Biochemist: The target is the bacterial nucleoid-associated protein CBD38_00230: MADLKNIMAAAQRMQEGIKEAQDKLKQQRVDINVGANAVKLTMQGDYKIENLEIDASARQHPDLTKMIISAVNQGIEKVTDNQKKQILELAKDINMDDVTGGEDSSE

The starting minibinder is: SSEDEEELLSYLRRILEESISPIAMVAFLKFLAKHKFSPEFRKSVRELVKKQMPRLPPNSRAILLSFPRIRRFLEKADQ

Co-folded model of the target and the binder:
């Protein structure tokens, strides 16, 4: 029987690791540029839009709304790809057989 | 040890409620996979994770569900 102190310590280390990973996400930034600087967007690794700049010359552009949508969608895609890479790295050691079973495994 | 598992469950619930993200979910499942717990505790943790899954953004939820081992864990029926 595992000692509660050891399990609680492991849970605390897990919590610290989660916080570190989330802080790393918030420090990540993706810069998107649409229309040769007409629309510039900075998105954090947690999908928060930090900044959106619309060049003065672009404010009357007939496609302005489409450019903003494109910038947001491009940011989301890049942040999602970064998250997939981080999750893959974290998940490569998971053995869910131990989690799903209290039964004897033939393995 | 039942009291110990209830204390641990309360702590884990707080962690997951504070840190709703796919990264937190993966870390939580890794922790669960590394330690031996009663079937009742595992059931309680599964229900906790299932309750938190809808709170994730759709893209984040899709990332987690792309892993077959995570899908299998979430699909386990109560016995």
């Amino acid at each position: 029987m595992a000692d509660l102190k050891n399990i609680m310590a492991a849970a605390q280390r897990m919590q610290e690791g989660i916080k570190e990973a989330q802080d790393k996400l918030k420090q990540q930034r993706v810069d998107i540029n649409v229309g040769a600087n007409a629309v510039k967007l900075t998105m954090q690794g947690d999908y928060k839009i930090e900044n959106l700049e619309i060049d003065a010359s672009a404010r009357q552009h007939p496609d302005l709304t489409k450019m903003i949508i494109s910038a947001v969608n491009q940011g989301i895609e890049k942040v999602t790809d970064n998250q997939k890479k981080q999750i893959l790295e974290l998940a490569k050691d998971i053995n869910m057989d131990d989690v799903t079973g209290g039964e004897d495994s033939s393995e | 040890s039942s009291e110990d598992e209830e204390e641990l469950l309360s702590y884990l619930r707080r962690i997951l409620e504070e840190s709703i993200s796919p990264i937190a979910m993966v870390a939580f499942l890794k922790f669960l996979a590394k330690h031996k717990f009663s079937p009742e505790f595992r059931k309680s943790v599964r229900e906790l994770v299932k309750k938190q899954m809808p709170r994730l953004p759709p893209n984040s939820r899709a990332i987690l569900l792309s892993f077959p081992r995570i899908r299998r864990f979430l699909e386990k029926a109560d016995q």

Structural biologist: Every structure and binding outcome here is a computed prediction, not a measurement.

Biochemist: Is A24I/F31M likely to harm binding?

Structural biologist: Yes, severely, and no reliable complex emerges. In the binder's second helix, Ala24 rests against target Ile18, while Phe31 covers target Ile7, Ala10, Ala11 and Met14. Isoleucine may crowd the first site, or flexible methionine may replace the ring poorly.

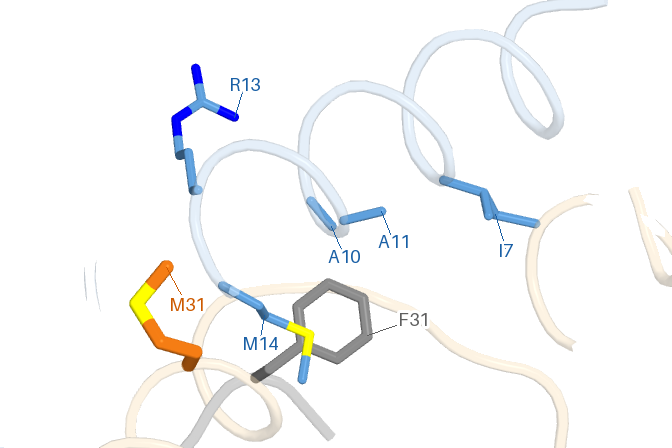
F31M by target Ile7, Ala10, Ala11 and Met14, with the old side chain gray, the new one orange and target residues blue. Each close-up shows one of several predicted models, with close polar atoms joined by dashes; some don't hold up in repeat predictions, and the text doesn't count them.

Biochemist: Would swapping in V26I/K30R be an upgrade?

Structural biologist: More of a predicted wash. In the same helix, Ile26 keeps target Leu90 and trades Ala91 for Ile87. Arg30 preserves the lysine's hydrogen bond to the Leu90 backbone. The chemistry hardly changes, and the starting design stays.

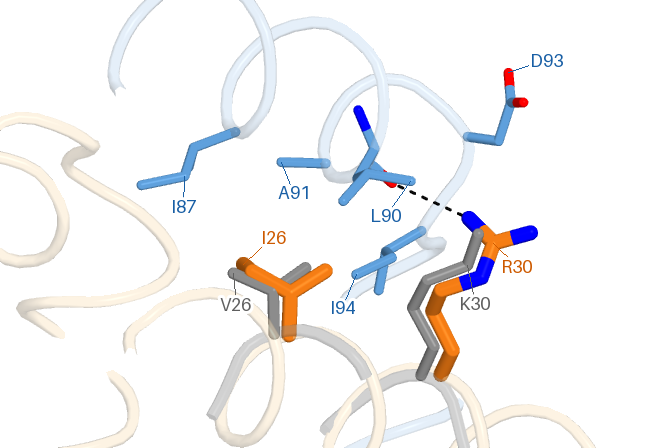
V26I/K30R near target Ile87, Leu90, Ala91 and Ile94.

Biochemist: What does S60A/F67L do to complex formation?

Structural biologist: It is predicted to leave it much the same. Binder Ser60 only grazes target Gln83, so alanine gives up little. In a binder loop, Leu67 loses the phenylalanine's contact with target Ala91 but keeps Leu88, which may suffice.

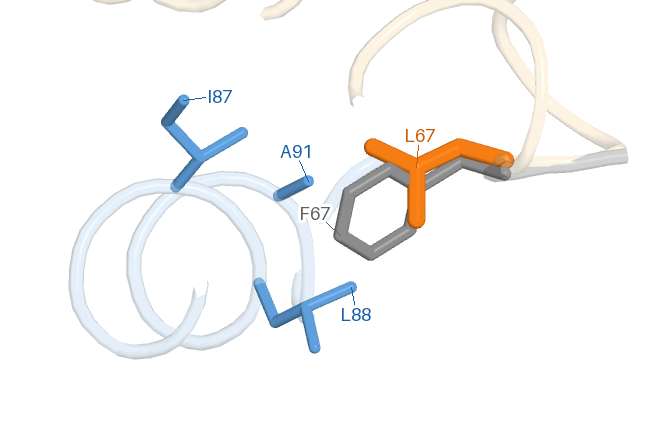
F67L beside target Ile87, Leu88 and Ala91.

Biochemist: True or false: F28Y/L32E would outperform the best design so far.

Structural biologist: False, they are expected to tie. Binder Phe28 leans on target Met14, which tyrosine only brushes. Position 32 has no lasting target contact before or after, perhaps explaining why a charge is tolerated.

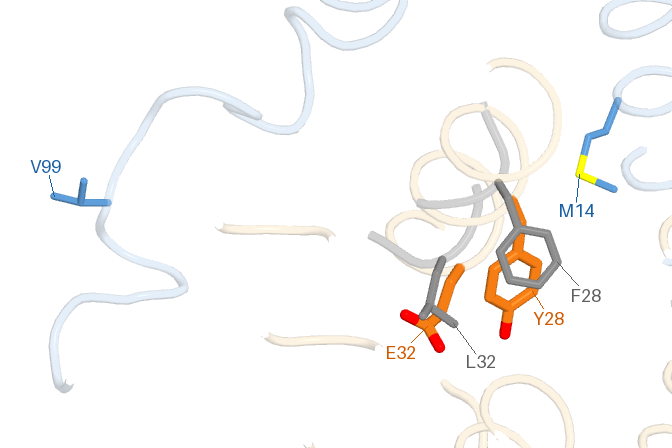
F28Y/L32E with target Met14 and Val99.

Biochemist: Rate S1W/Y11N/A33Q: helps, hurts or neutral?

Structural biologist: It hurts predicted binding. Tyr11, in the binder's first helix, lies across target Met8, Ala11 and Gln12 and hydrogen-bonds to Gln15; the shorter asparagine scarcely reaches Met8. Trp1 loses the serine's contact with target Met1, while Gln33 gains Asp97. I suspect the missing ring, though it isn't isolated.

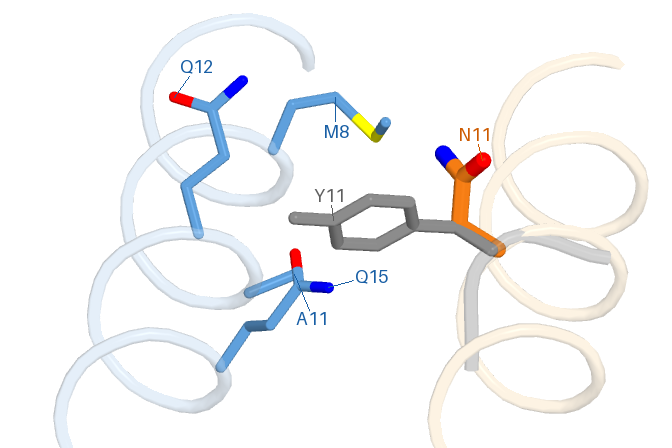
Y11N facing target Met8, Ala11, Gln12 and Gln15.

Biochemist: Is R42K/F67Y likely to be harmful?

Structural biologist: No, likely neutral. Binder Lys42 keeps the arginine's hydrogen bond to the backbone of target Asp98. Tyr67 retains target Leu88, exchanges Ala91 for Ile87 and hydrogen-bonds to the Lys84 backbone, with no evident net benefit.

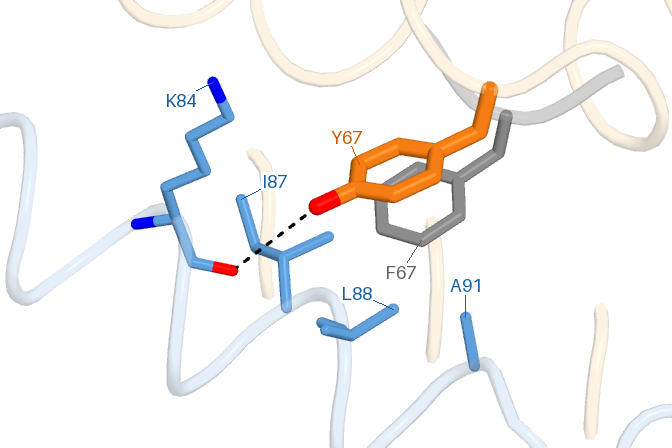
F67Y among target Lys84, Ile87, Leu88 and Ala91.

Biochemist: Suppose someone swaps in L8A/I15V/I63F. An upgrade?

Structural biologist: No, a predicted downgrade, and the binder shifts position. Shortening its first-helix side chains costs position 8 its contact with target Met8, and position 15 its contact with Met14. Phe63 still meets target Lys84 and Ile87. Either thinner hydrophobic packing or the bulkier ring could be responsible.

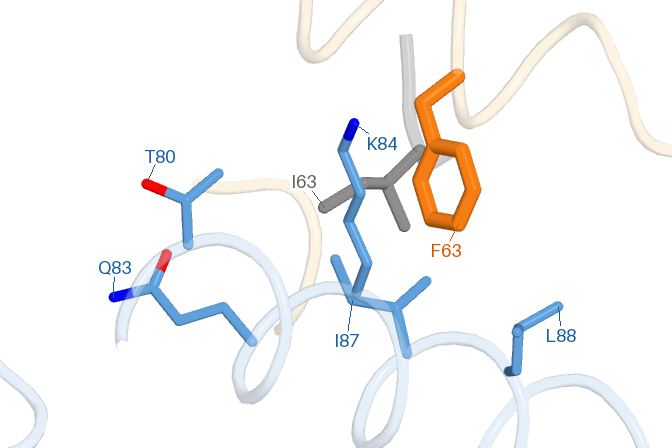
I63F near target Thr80, Lys84 and Ile87.

Biochemist: How does E7D/L12Q/E18K affect complex formation?

Structural biologist: It is predicted to be strongly disfavoured, with no trustworthy binding arrangement. The contacts don't explain that: binder Glu7 has no persistent partner, Leu12 skims target Ala11 and Met14, and Glu18 skims Gln15. Possibly a polar residue at 12 unsettles the first helix.

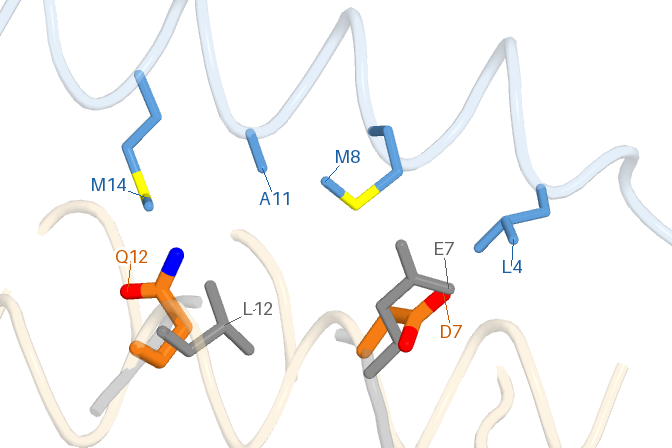
L12Q and E7D, laid onto the earlier design's pose, near target Leu4, Met8, Ala11 and Met14.

Biochemist: True or false: F28Y/R42L/R69P would beat the best design so far.

Structural biologist: False, the prediction is a tie. Binder Tyr28 maintains contact with target Met14. Leu42 replaces the hydrogen bond to target Asp98 with packing against Val99, and Pro69 keeps Met96 but loses the bond to the Ile94 backbone. Both arginines appear dispensable.

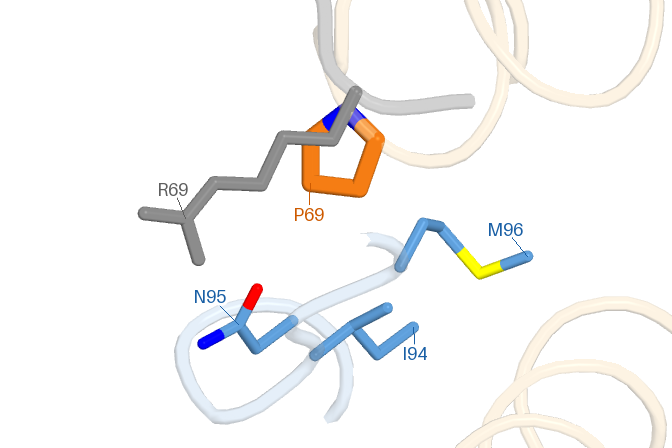
R69P beside target Ile94, Asn95 and Met96.

Biochemist: Does A24F/F28Q/N59D help, hurt or neither?

Structural biologist: It hurts badly in the prediction, leaving no dependable complex. Binder Phe24 may be too large beside target Ile18, and Gln28 removes an aromatic partner for Met14. Asp59 adds charge where asparagine lightly touches target Thr80. Their effects can't be separated.

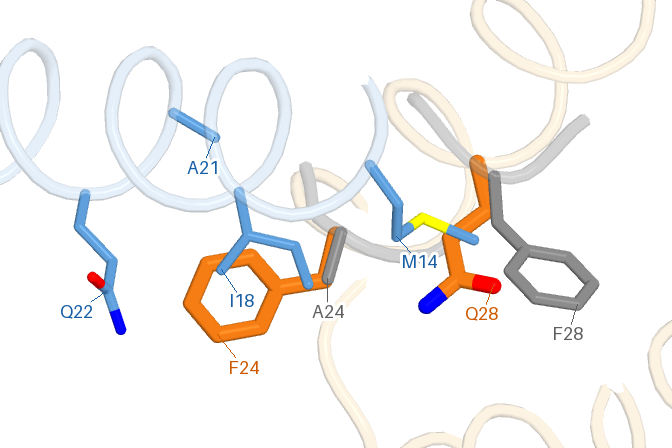
A24F/F28Q with target Met14, Ile18, Ala21 and Gln22.

Biochemist: Is Y11S/L29I/A33P likely to damage binding?

Structural biologist: Yes, likely harmful. Binder Ser11 holds none of the tyrosine's contacts, and Ile29 loses the leucine's packing against target Met96. Pro33 gives up a faint contact with target Asn95 and could distort the second helix.

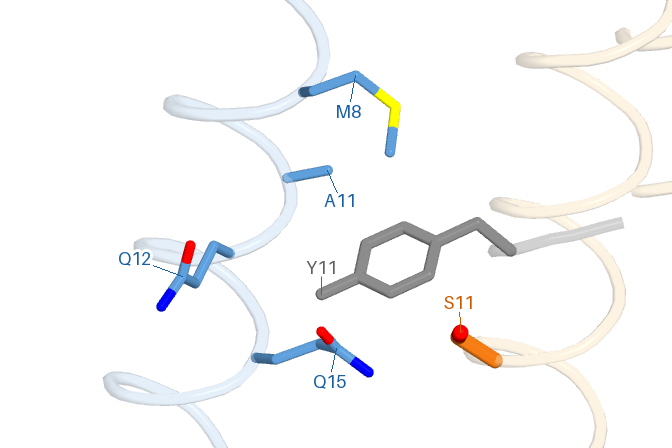
Y11S opposite target Met8, Ala11, Gln12 and Gln15.

Biochemist: Would L29V/F31I be an upgrade?

Structural biologist: No, a large predicted downgrade, without a convincing complex. Binder Val29 may fall short of target Met96, and Ile31 lacks the flat ring that spans target Ile7 to Met14. Both beta-branched residues also suit helices less well.

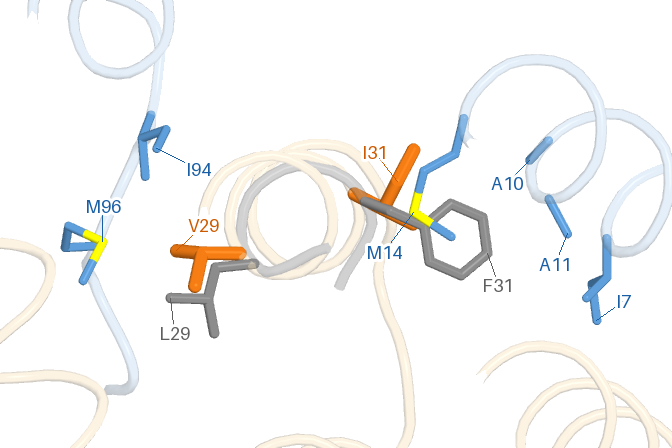
F31I/L29V near target Ile7, Ala11, Met14 and Met96.

Biochemist: What do you expect for complex formation with P22E/F67W/R72K?

Structural biologist: Little predicted change. Binder Glu22 meets target Ile87 as proline does, Trp67 keeps Leu88 while losing Ala91, and Lys72 drops only a marginal contact with Asp97. Position 67 seems to accept varied large side chains. The starting design remains the best design so far.

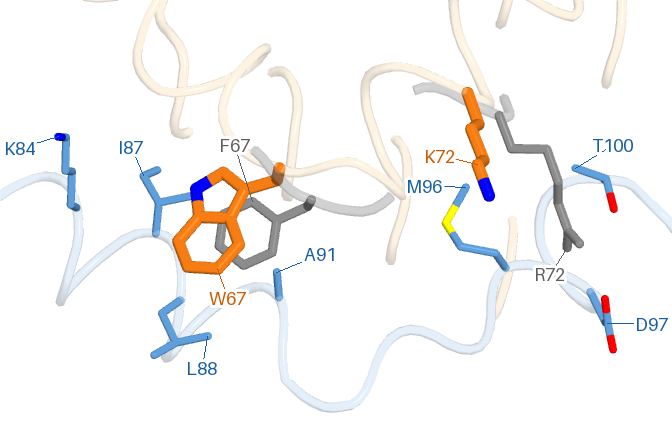
F67W/R72K with target Leu88, Ala91 and Asp97.

Biochemist: True or false: A27S/A33R would outperform it.

Structural biologist: True, it is predicted to bind better, and both swaps carry forward. Binder Ser27 stays small, keeping target Ile18 and adding Met14. Where Ala33 barely reaches target Asn95, the long, positive arginine forms a salt bridge with Asp104. Binder Asn59 also gains a hydrogen bond to target Thr80. The bridge may help, but neither swap is tested alone.

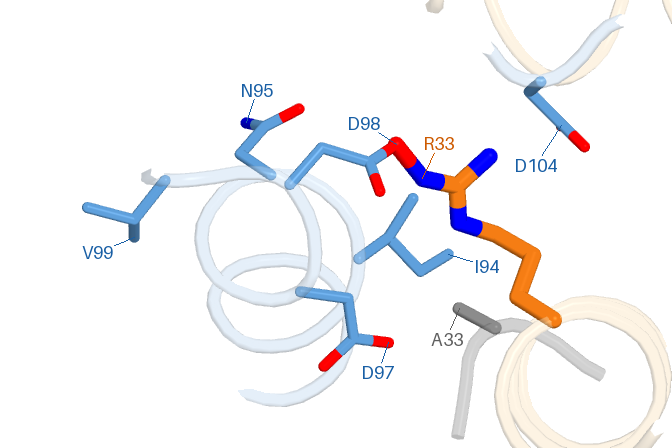
A33R near target Asn95, Asp98 and Asp104.

Biochemist: How do you rate V26A/R33S/N59I?

Structural biologist: It helps predicted binding and becomes the best design so far. Binder Ala26 keeps target Leu90 and trades Ala91 for Ile87. Ser33 gives up the salt bridge, instead nestling against target Ile94 and Asn95 and hydrogen-bonding to the Asn95 backbone. Ile59, in the fourth helix, leaves target Thr80 for Tyr47, whose ring suits a hydrophobic partner. Smaller side chains may let the second helix sit more snugly, though the credit is shared.

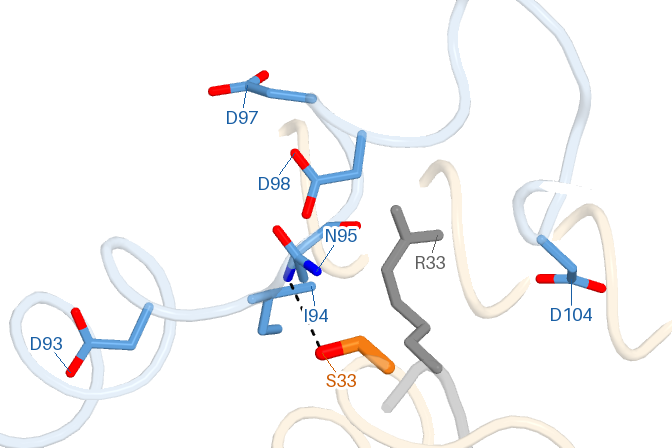
R33S beside target Ile94, Asn95 and Asp104.

Biochemist: Is Y11V/I63T likely to be harmful?

Structural biologist: Yes, predicted binding weakens. Binder Val11 retains only target Met8, losing the ring's wider coverage and the Gln15 hydrogen bond. Thr63 keeps target Lys84 and trades Thr80 for Ile87 and Leu88, hydrophobic neighbours that may suit its hydroxyl poorly. Neither swap is kept.

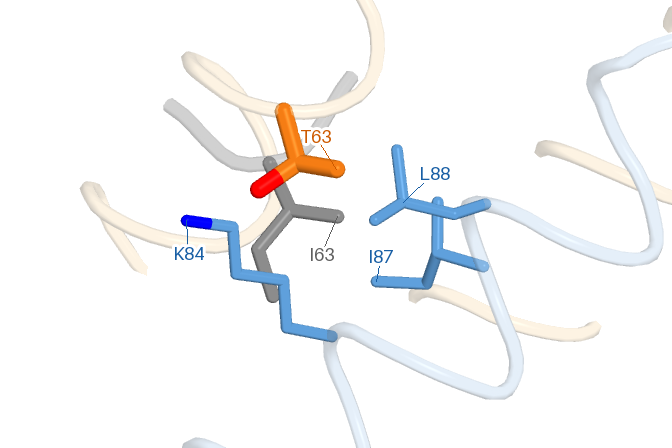
I63T, with the old binder laid onto the new pose, near target Lys84, Ile87 and Leu88.

Biochemist: Which design is best overall?

Structural biologist: The one carrying V26A/A27S/A33S/N59I, predicted to bind far better than the start, with a confidently modelled interface: SSEDEEELLSYLRRILEESISPIAMASFLKFLSKHKFSPEFRKSVRELVKKQMPRLPPISRAILLSFPRIRRFLEKADQ

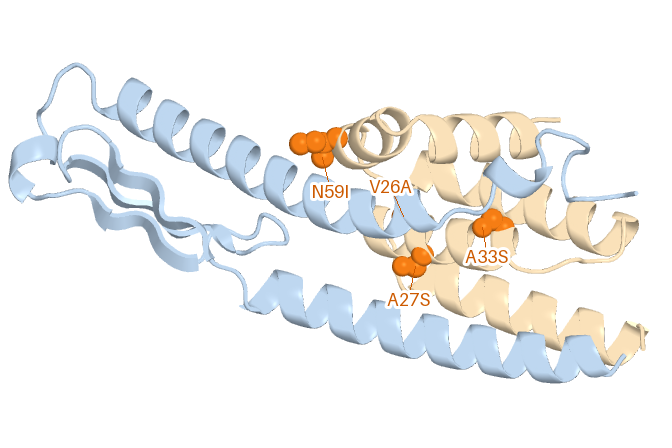
The whole final complex, with the target pale blue, the binder pale orange and side chains that differ from the start as orange spheres.

Biochemist: So what does this target want from a binder?

Structural biologist: The predictions favour hydrophobic coverage of two helical stretches. Against target Ile7 to Ile18, that means aromatic Tyr11 and Phe31, full-length Leu8 and Ile15, phenylalanine or tyrosine at 28, and small residues at 24 and 27. Against target Thr80 to Ala91, it means Ile23, Ile63, a compact residue at 26 and a large hydrophobic or aromatic one at 67. At the edges, the best model places binder Ile59 on target Tyr47 and Ser33 on the Asn95 backbone, with salt bridges from binder Lys30 and Lys76 to target Asp93 and Glu103.

The predictions argue against shrinking Tyr11, replacing Phe31, enlarging Ala24, putting beta-branched residues at 29 or making Leu12 polar. Each of those swaps comes with others, so the recurring losses at 11, 24, 29 and 31 are the firmer warnings.